# Shaping a minibinder for a Penicillium cyanovirin-N domain

The binder covers a patch of β-strands, loops and a short stretch of helix on its target, a cyanovirin-N domain-containing protein from Penicillium.

Target sequence: MAFNETACDIHLSIHDGGTHLVAICNNDEGSGITGDLLLDQCLGNKDGHFEWGGTNFSKNAKNVTFSTEGPDRKPVLHSELLDSSGHYVQDKVDLASHIANVEGELKFTQPED

Starting binder, 79 residues: LKRVRFNADYKFKGLKFKDENGNKVDLDKVKSYVLHYSEDDNGKYTIRLYYEDKDSGELKKAKGRWPPELMSKALEELQ

The two are predicted to dock like this:
């Protein structure tokens, strides 16, 4: 289940060279708990594009921002990412595709192969 | 430790929750919703949902998930 369907106050916290996804996540006990996931542990940069399962995309990123897009309020991460030619390329990724709210914790999930 | 109260006339789409016994709560018997929240020294929130029963006036703890719009509105009113 995509984390944004059961979370609010979704935002980024950028510090110490890392990008954290932060949200208040609802659990089955009727509570909302702050979750914090360091995206650099599960998201990388491959030739100017976000790569799930990679690491440290923030190392070569500019203008990292977050927005809620579309009628489904998709949690979209935006950045300019350094490609293999030395150019910064604009890219975006839907964070809900690989991040789940697991009982109030934000966790990286790998999709089916 | 803060509280935000919403009258039951403020309707949220898809609101479903259970009482502490696991029984589905009849929303027509709910007078108000109350959110209790606390923030620790690191800025982390815990928010819990309660509902006020119309017949007894008792404030009861809700179980299960509820729409994130309720949490968002509560946070707005605390600002």
């Amino acid at each position: 289940m995509a984390f944004n369907e059961t979370a609010c106050d979704i935002h980024l916290s950028i510090h110490d060279g890392g990008t954290h996804l932060v949200a208040i996540c609802n659990n089955d006990e009727g509570s909302g708990i702050t979750g914090d996931l360091l995206l650099d542990q599960c998201l990388g940069n491959k030739d100017g594009h976000f790569e799930w399962g990679g690491t440290n995309f923030s190392k070569n990123a500019k203008n990292v921002t977050f927005s809620t897009e579309g009628p489904d309020r998709k949690p979209v991460l935006h950045s300019e990412l350094l490609d293999s030619s030395g150019h910064y390329v604009q890219d975006k990724v839907d964070l809900a595709s690989h991040i789940a709210n697991v009982e109030g914790e934000l966790k990286f999930t790998q999709p089916e192969d | 430790l803060k509280r935000v109260r919403f009258n039951a006339d403020y309707k949220f789409k898809g609101l479903k929750f259970k009482d502490e016994n696991g029984n589905k709560v009849d929303l027509d018997k709910v007078k108000s919703y109350v959110l209790h929240y606390s923030e620790d020294d690191n800025g982390k929130y815990t928010i819990r949902l309660y509902y006020e029963d119309k017949d007894s006036g008792e404030l009861k703890k809700a179980k299960g998930r509820w729409p994130p719009e309720l949490m968002s509105k509560a946070l707005e009113e605390l600002q």

All structures here are computed models, and the outcomes drawn from them are predictions, not measurements. Each design is made from, and compared with, the best one so far, called the reference. Replacements are always in the binder, and target residues are identified as such.

## 1. What do Arg65→Asn and Trp66→Ile do in an interface loop?

Together they are predicted to be helpful, and this design becomes the reference. Asn65 still rests against target Asn26 but gives up arginine's other contacts, including salt bridges to target Asp28 and Glu103. Ile66 keeps the backbone hydrogen bond to target Asn26 and lies against target Gly30 and Ser31. Smaller side chains may fit better here, though neither replacement can be credited alone.

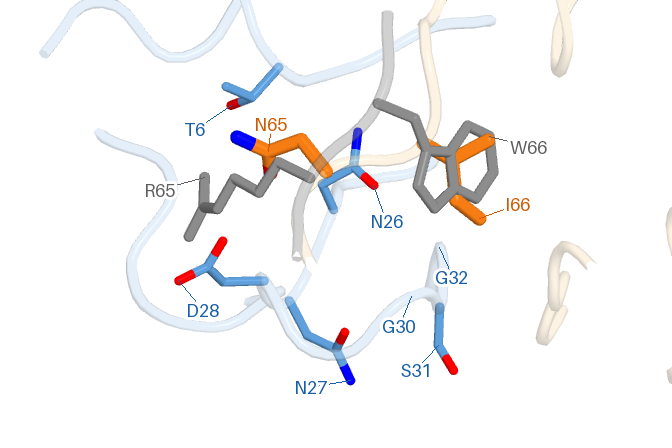
Arg65→Asn and Trp66→Ile near target Asn26, Asp28 and Gly30, with old side chains gray, new ones orange and target residues blue. The close-ups each come from a single predicted structure, whose polar contacts are dashed; only those that persist from model to model count as bonds in the text.

## 2. How does Met71→His fare in the helix?

Predicted affinity decreases sharply. Met71 touches target Cys8, whereas the histidine design cannot be placed reliably. A rigid, polar ring may be a poor substitute for a flexible, nonpolar chain.

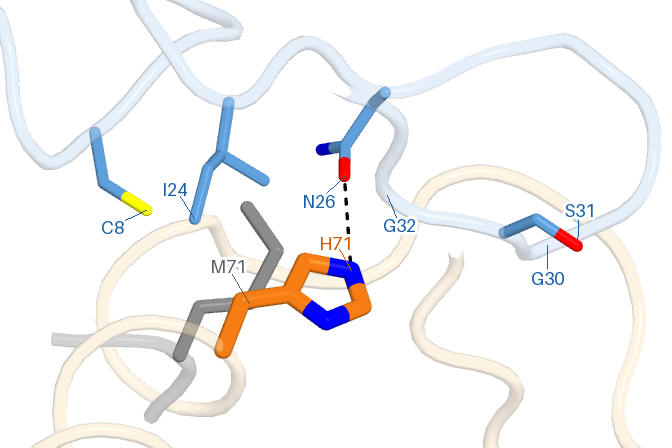
Met71→His near target Cys8, Ile24 and Asn26.

## 3. What about Met71→Val?

This replacement is expected to reduce affinity, so methionine stays. Valine still reaches target Cys8, but Ile47 loses its packing against target Ile24, and Gly64 and Ile66 lose contacts with target Gly30. The shorter, branched side chain may change how the binder settles.

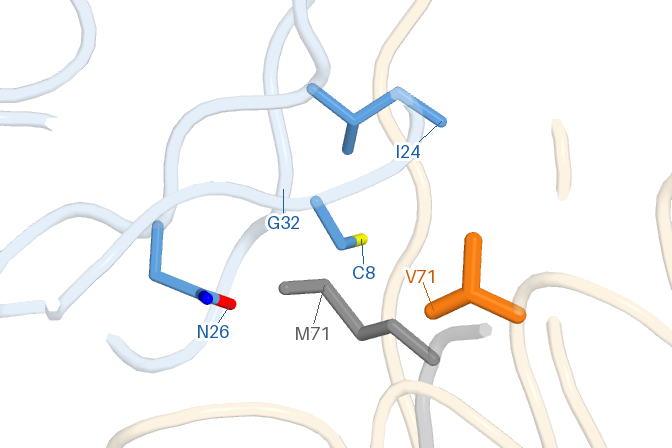
Met71→Val near target Cys8 and Ile24.

## 4. What follows from Lys44→Val, Tyr45→Arg, Arg48→Asn and Lys61→Tyr?

The set is predicted to be strongly deleterious, and no dependable binding arrangement emerges. In the reference's third strand, Lys44 meets target Ile33 and Thr34, Tyr45 covers target Ile24, and Arg48 touches target Ser31. Placing a charge beside nonpolar target Ile24 could be costly, but the effects cannot be separated.

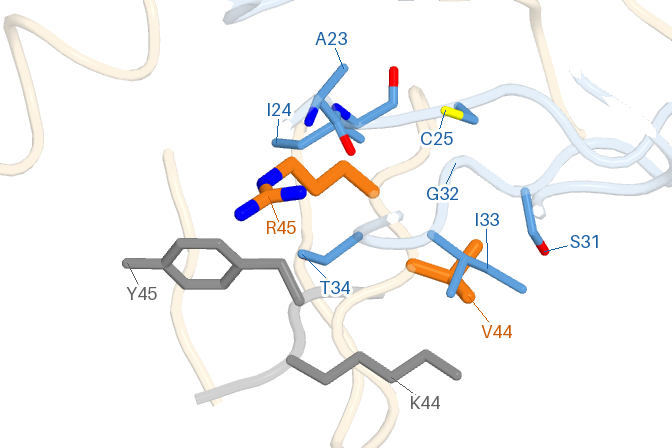
Tyr45→Arg and Lys44→Val, overlaid on the reference's pose, near target Ile24, Ile33 and Thr34.

## 5. How do Arg48→Thr, Leu49→Ile, Ile66→Gly and Met71→Thr combine?

They are predicted to be very harmful, leaving the binder's position uncertain. The original strand, loop and helix residues together contact target Cys8, Asn26, Gly30 and Ser31. Lost nonpolar bulk at positions 66 and 71 is one plausible cause.

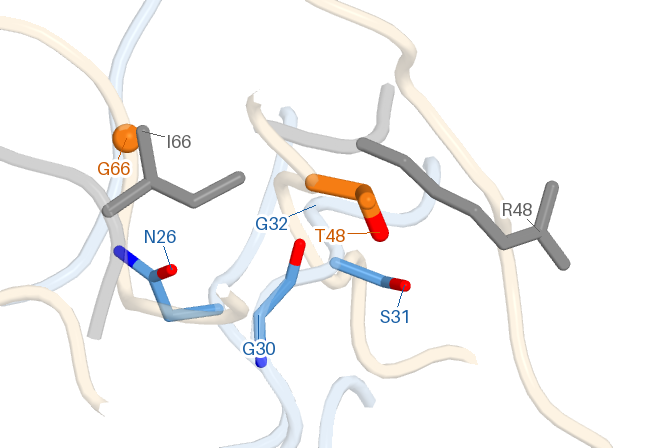
Ile66→Gly and Arg48→Thr, overlaid on the reference's pose, near target Asn26, Gly30 and Ser31.

## 6. What is the effect of Ser56→Thr and Lys61→Arg?

Predicted affinity increases, and both are carried forward. In the fourth strand, Lys61 only grazes target Glu29, while Arg61 hydrogen-bonds to target Ser31 and the backbone of target Glu29 and Gly30. Gly64 loses its backbone bond to target Gly30. Since loop position 56 makes no lasting target contact, arginine's multiple hydrogen-bond donors are the likelier explanation, although it is not tested alone.

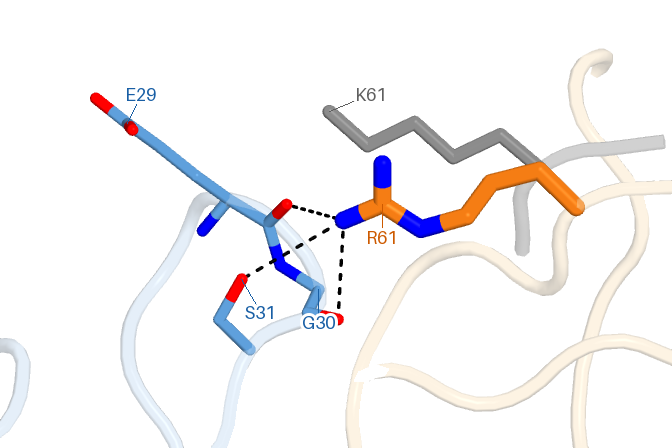
Lys61→Arg beside target Glu29, Gly30 and Ser31.

## 7. What happens with Leu27→Lys, Lys44→Arg, Gly64→Ala and Lys73→Glu?

The combination is expected to enhance affinity and becomes the reference. Loop residue Ala64 forms a backbone hydrogen bond with target Gly30, which glycine only brushes. Leu49 also pairs with target Gly30, and Lys63 gains a salt bridge to target Glu29. Position 44 stays against target Thr34, while positions 27 and 73 lack steady target contacts. Alanine may stiffen the loop usefully, but the gain belongs to the whole set.

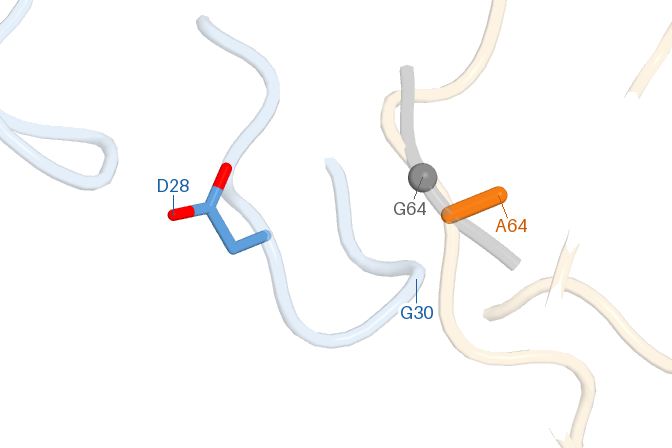
Gly64→Ala near target Asp28 and Gly30.

## 8. Where do Asp9→Ser, Glu39→Gln, Ala64→Gly and Glu76→Ala lead?

Predicted affinity decreases greatly. Of these positions, only 64 contacts the target. With glycine back, the backbone bonds from positions 49 and 64 to target Gly30 disappear, as does the Lys63 salt bridge. This fits the idea that alanine steadies the loop, without isolating it.

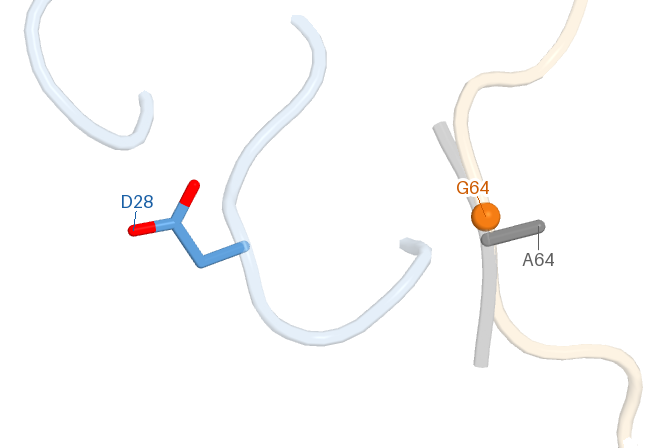
Ala64→Gly near target Asp28.

## 9. What comes of Ile47→Glu, Leu49→Arg, Arg61→Ala and Leu75→Ala?

They are predicted to be highly deleterious, and the modeled complex is unreliable. In the reference, Ile47 and Leu49 pair backbones with target Gly32 and Gly30, and Ile47 also presses against target Ile24. Charges may disrupt this strand, while the alanines remove Arg61's hydrogen-bonding group and shorten the side chain that meets target Asp9.

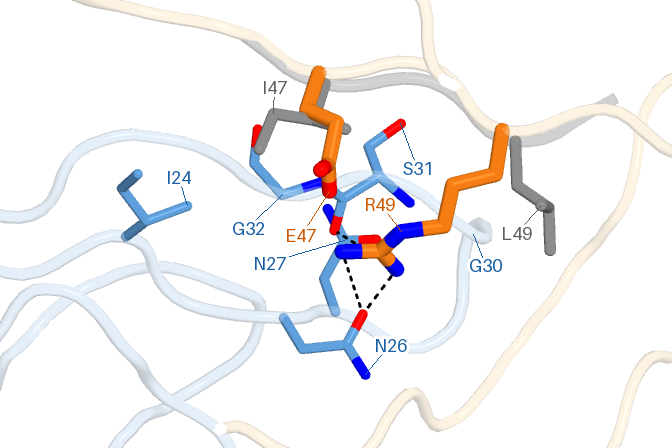
Ile47→Glu and Leu49→Arg near target Ile24, Gly30 and Gly32.

## 10. How does Asp28→Ser affect the binder?

It is expected to reduce affinity severely, with no trustworthy placement on the target. The binder's Asp28 sits in a loop without steady target contact, so the contacts do not explain this result.

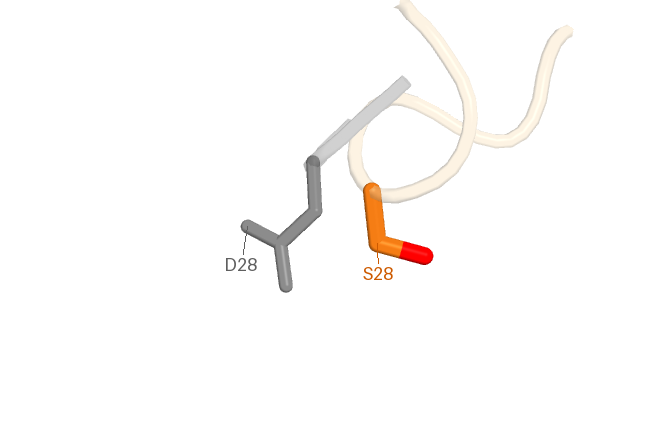
The binder's Asp28→Ser, overlaid on the reference's pose, with no target residue close enough to draw.

## 11. What does Lys60→Val do in the fourth strand?

It is predicted to be harmful, so lysine stays. Neither residue consistently touches the target, leaving the cause unclear.

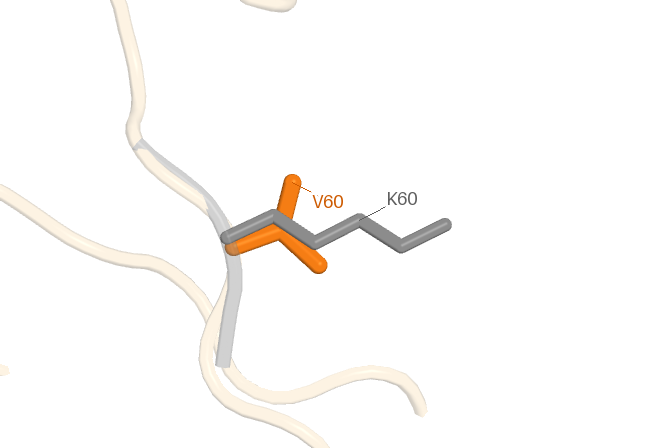
Lys60→Val, with no target residue nearby.

## 12. How do Pro68→Phe and Leu75→Lys fare in the helix?

Predicted affinity decreases steeply. Phe68 keeps proline's contacts with target Thr6 and Ala7 and adds target Cys8, while Lys75 turns packing against target Asp9 into a salt bridge. These added contacts do not account for the loss. Proline may suit the start of the helix, or leucine its nonpolar face.

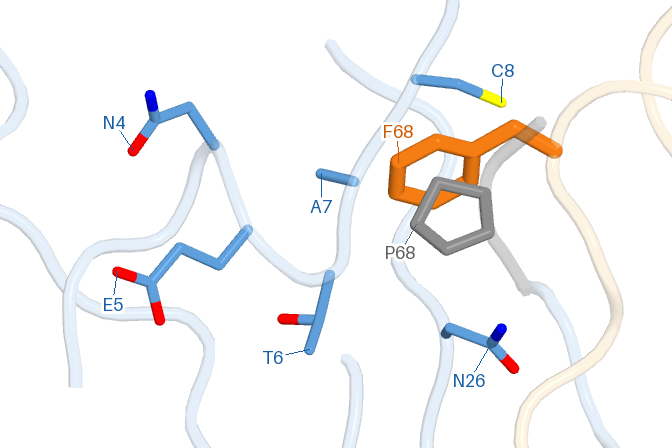
Pro68→Phe near target Thr6, Ala7 and Cys8.

## 13. What does Tyr37→Val do in the second strand?

It is predicted to be beneficial and joins the reference. Neither residue has a stable target contact, so the interface offers no explanation. Valine's preference for β-strands might support the fold.

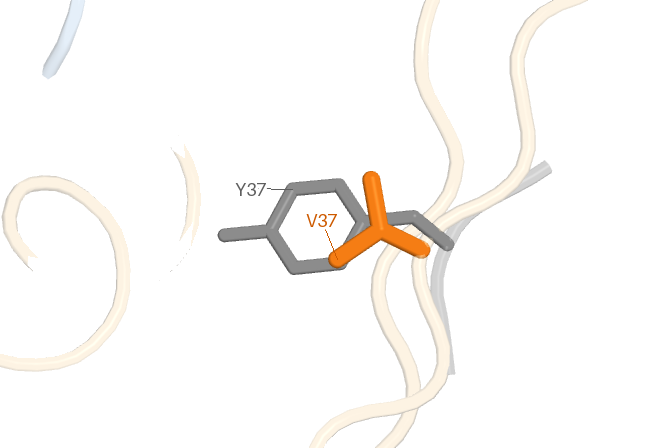
Tyr37→Val, with no target residue in drawing range.

## 14. What changes with Asn7→Pro and Glu76→Ala?

The pair is predicted to be roughly neutral, and the reference stays. Positions 7, in the first strand, and 76, in the helix, lack steady target contacts before and after.

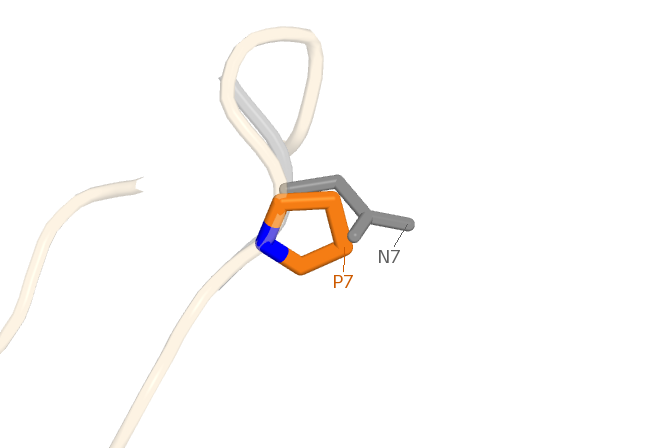
Asn7→Pro, with no target residue nearby.

## 15. What about Asn7→Pro alone?

It is predicted to be harmless but brings no clear gain, so it is not kept. Position 7 again makes no lasting target contact. Comparison with design 14 suggests that Glu76→Ala also matters little.

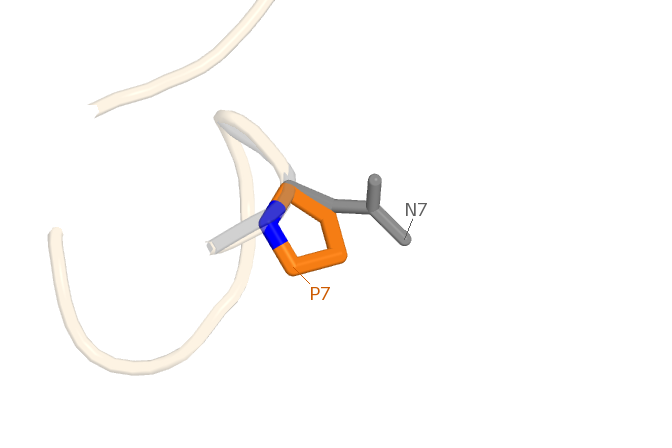
Asn7→Pro alone, with no target residue close enough to show.

## 16. What does Ile66→Asp do in the interface loop?

It is expected to reduce affinity greatly. Ile66 contacts target Asn26, Gly30 and Ser31, but aspartate holds none of these. The binder shifts, and Arg44 loses its salt bridge to target Asp36. A carboxylate is probably costly to bury here, particularly near the target's acidic Asp28 and Glu29.

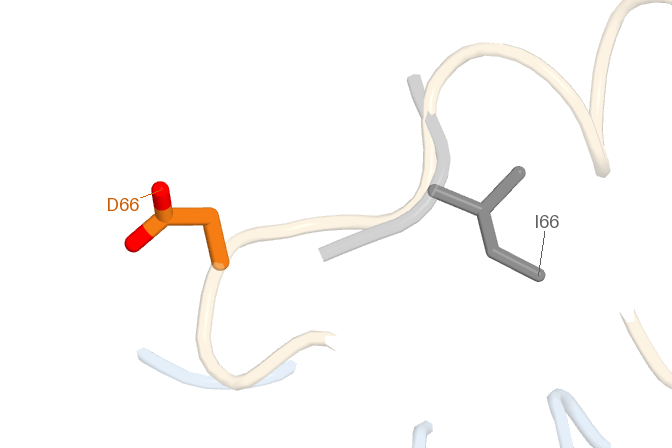
Ile66→Asp, with the reference binder overlaid on the new pose and no target residue close enough to draw.

## What this target wants from a binder

Design 13 is the best overall, with a confidently modeled interface and far better predicted binding than the start. It carries Leu27→Lys, Tyr37→Val, Lys44→Arg, Ser56→Thr, Lys61→Arg, Gly64→Ala, Arg65→Asn, Trp66→Ile and Lys73→Glu.

Final sequence: LKRVRFNADYKFKGLKFKDENGNKVDKDKVKSYVLHVSEDDNGRYTIRLYYEDKDTGELKRAKANIPPELMSEALEELQ

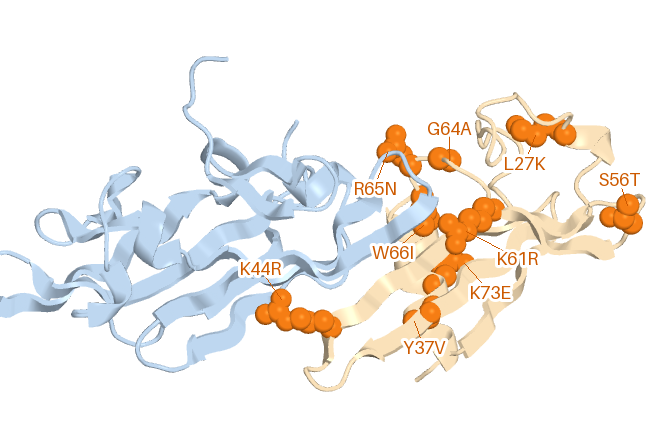
The final complex, with the target pale blue, the binder pale orange and side chains that differ from the start as orange spheres.

The predictions favor a strand whose Tyr45, Ile47 and Leu49 pair backbones with target Thr34, Gly32 and Gly30. Largely nonpolar side chains at 45, 47, 71 and 75 cover target Ile24, with methionine preferred over histidine or valine at 71, and Pro68 rests on target Thr6 and Ala7.

Around the target's Asn26 to Ser31, the favored designs combine hydrogen-bonding Arg61, small Ala64, polar Asn65 and nonpolar Ile66. Positive side chains at 44 and 63 meet target Asp36 and Glu29.

The predictions argue against aspartate at 66 and, less certainly because the replacements come in groups, against glycine at 64 or 66, phenylalanine at 68 and charges at 45, 47, 49 or 75. They also favor the binder's Asp28, Val37 and Lys60, so positions without target contacts cannot be assumed free to change.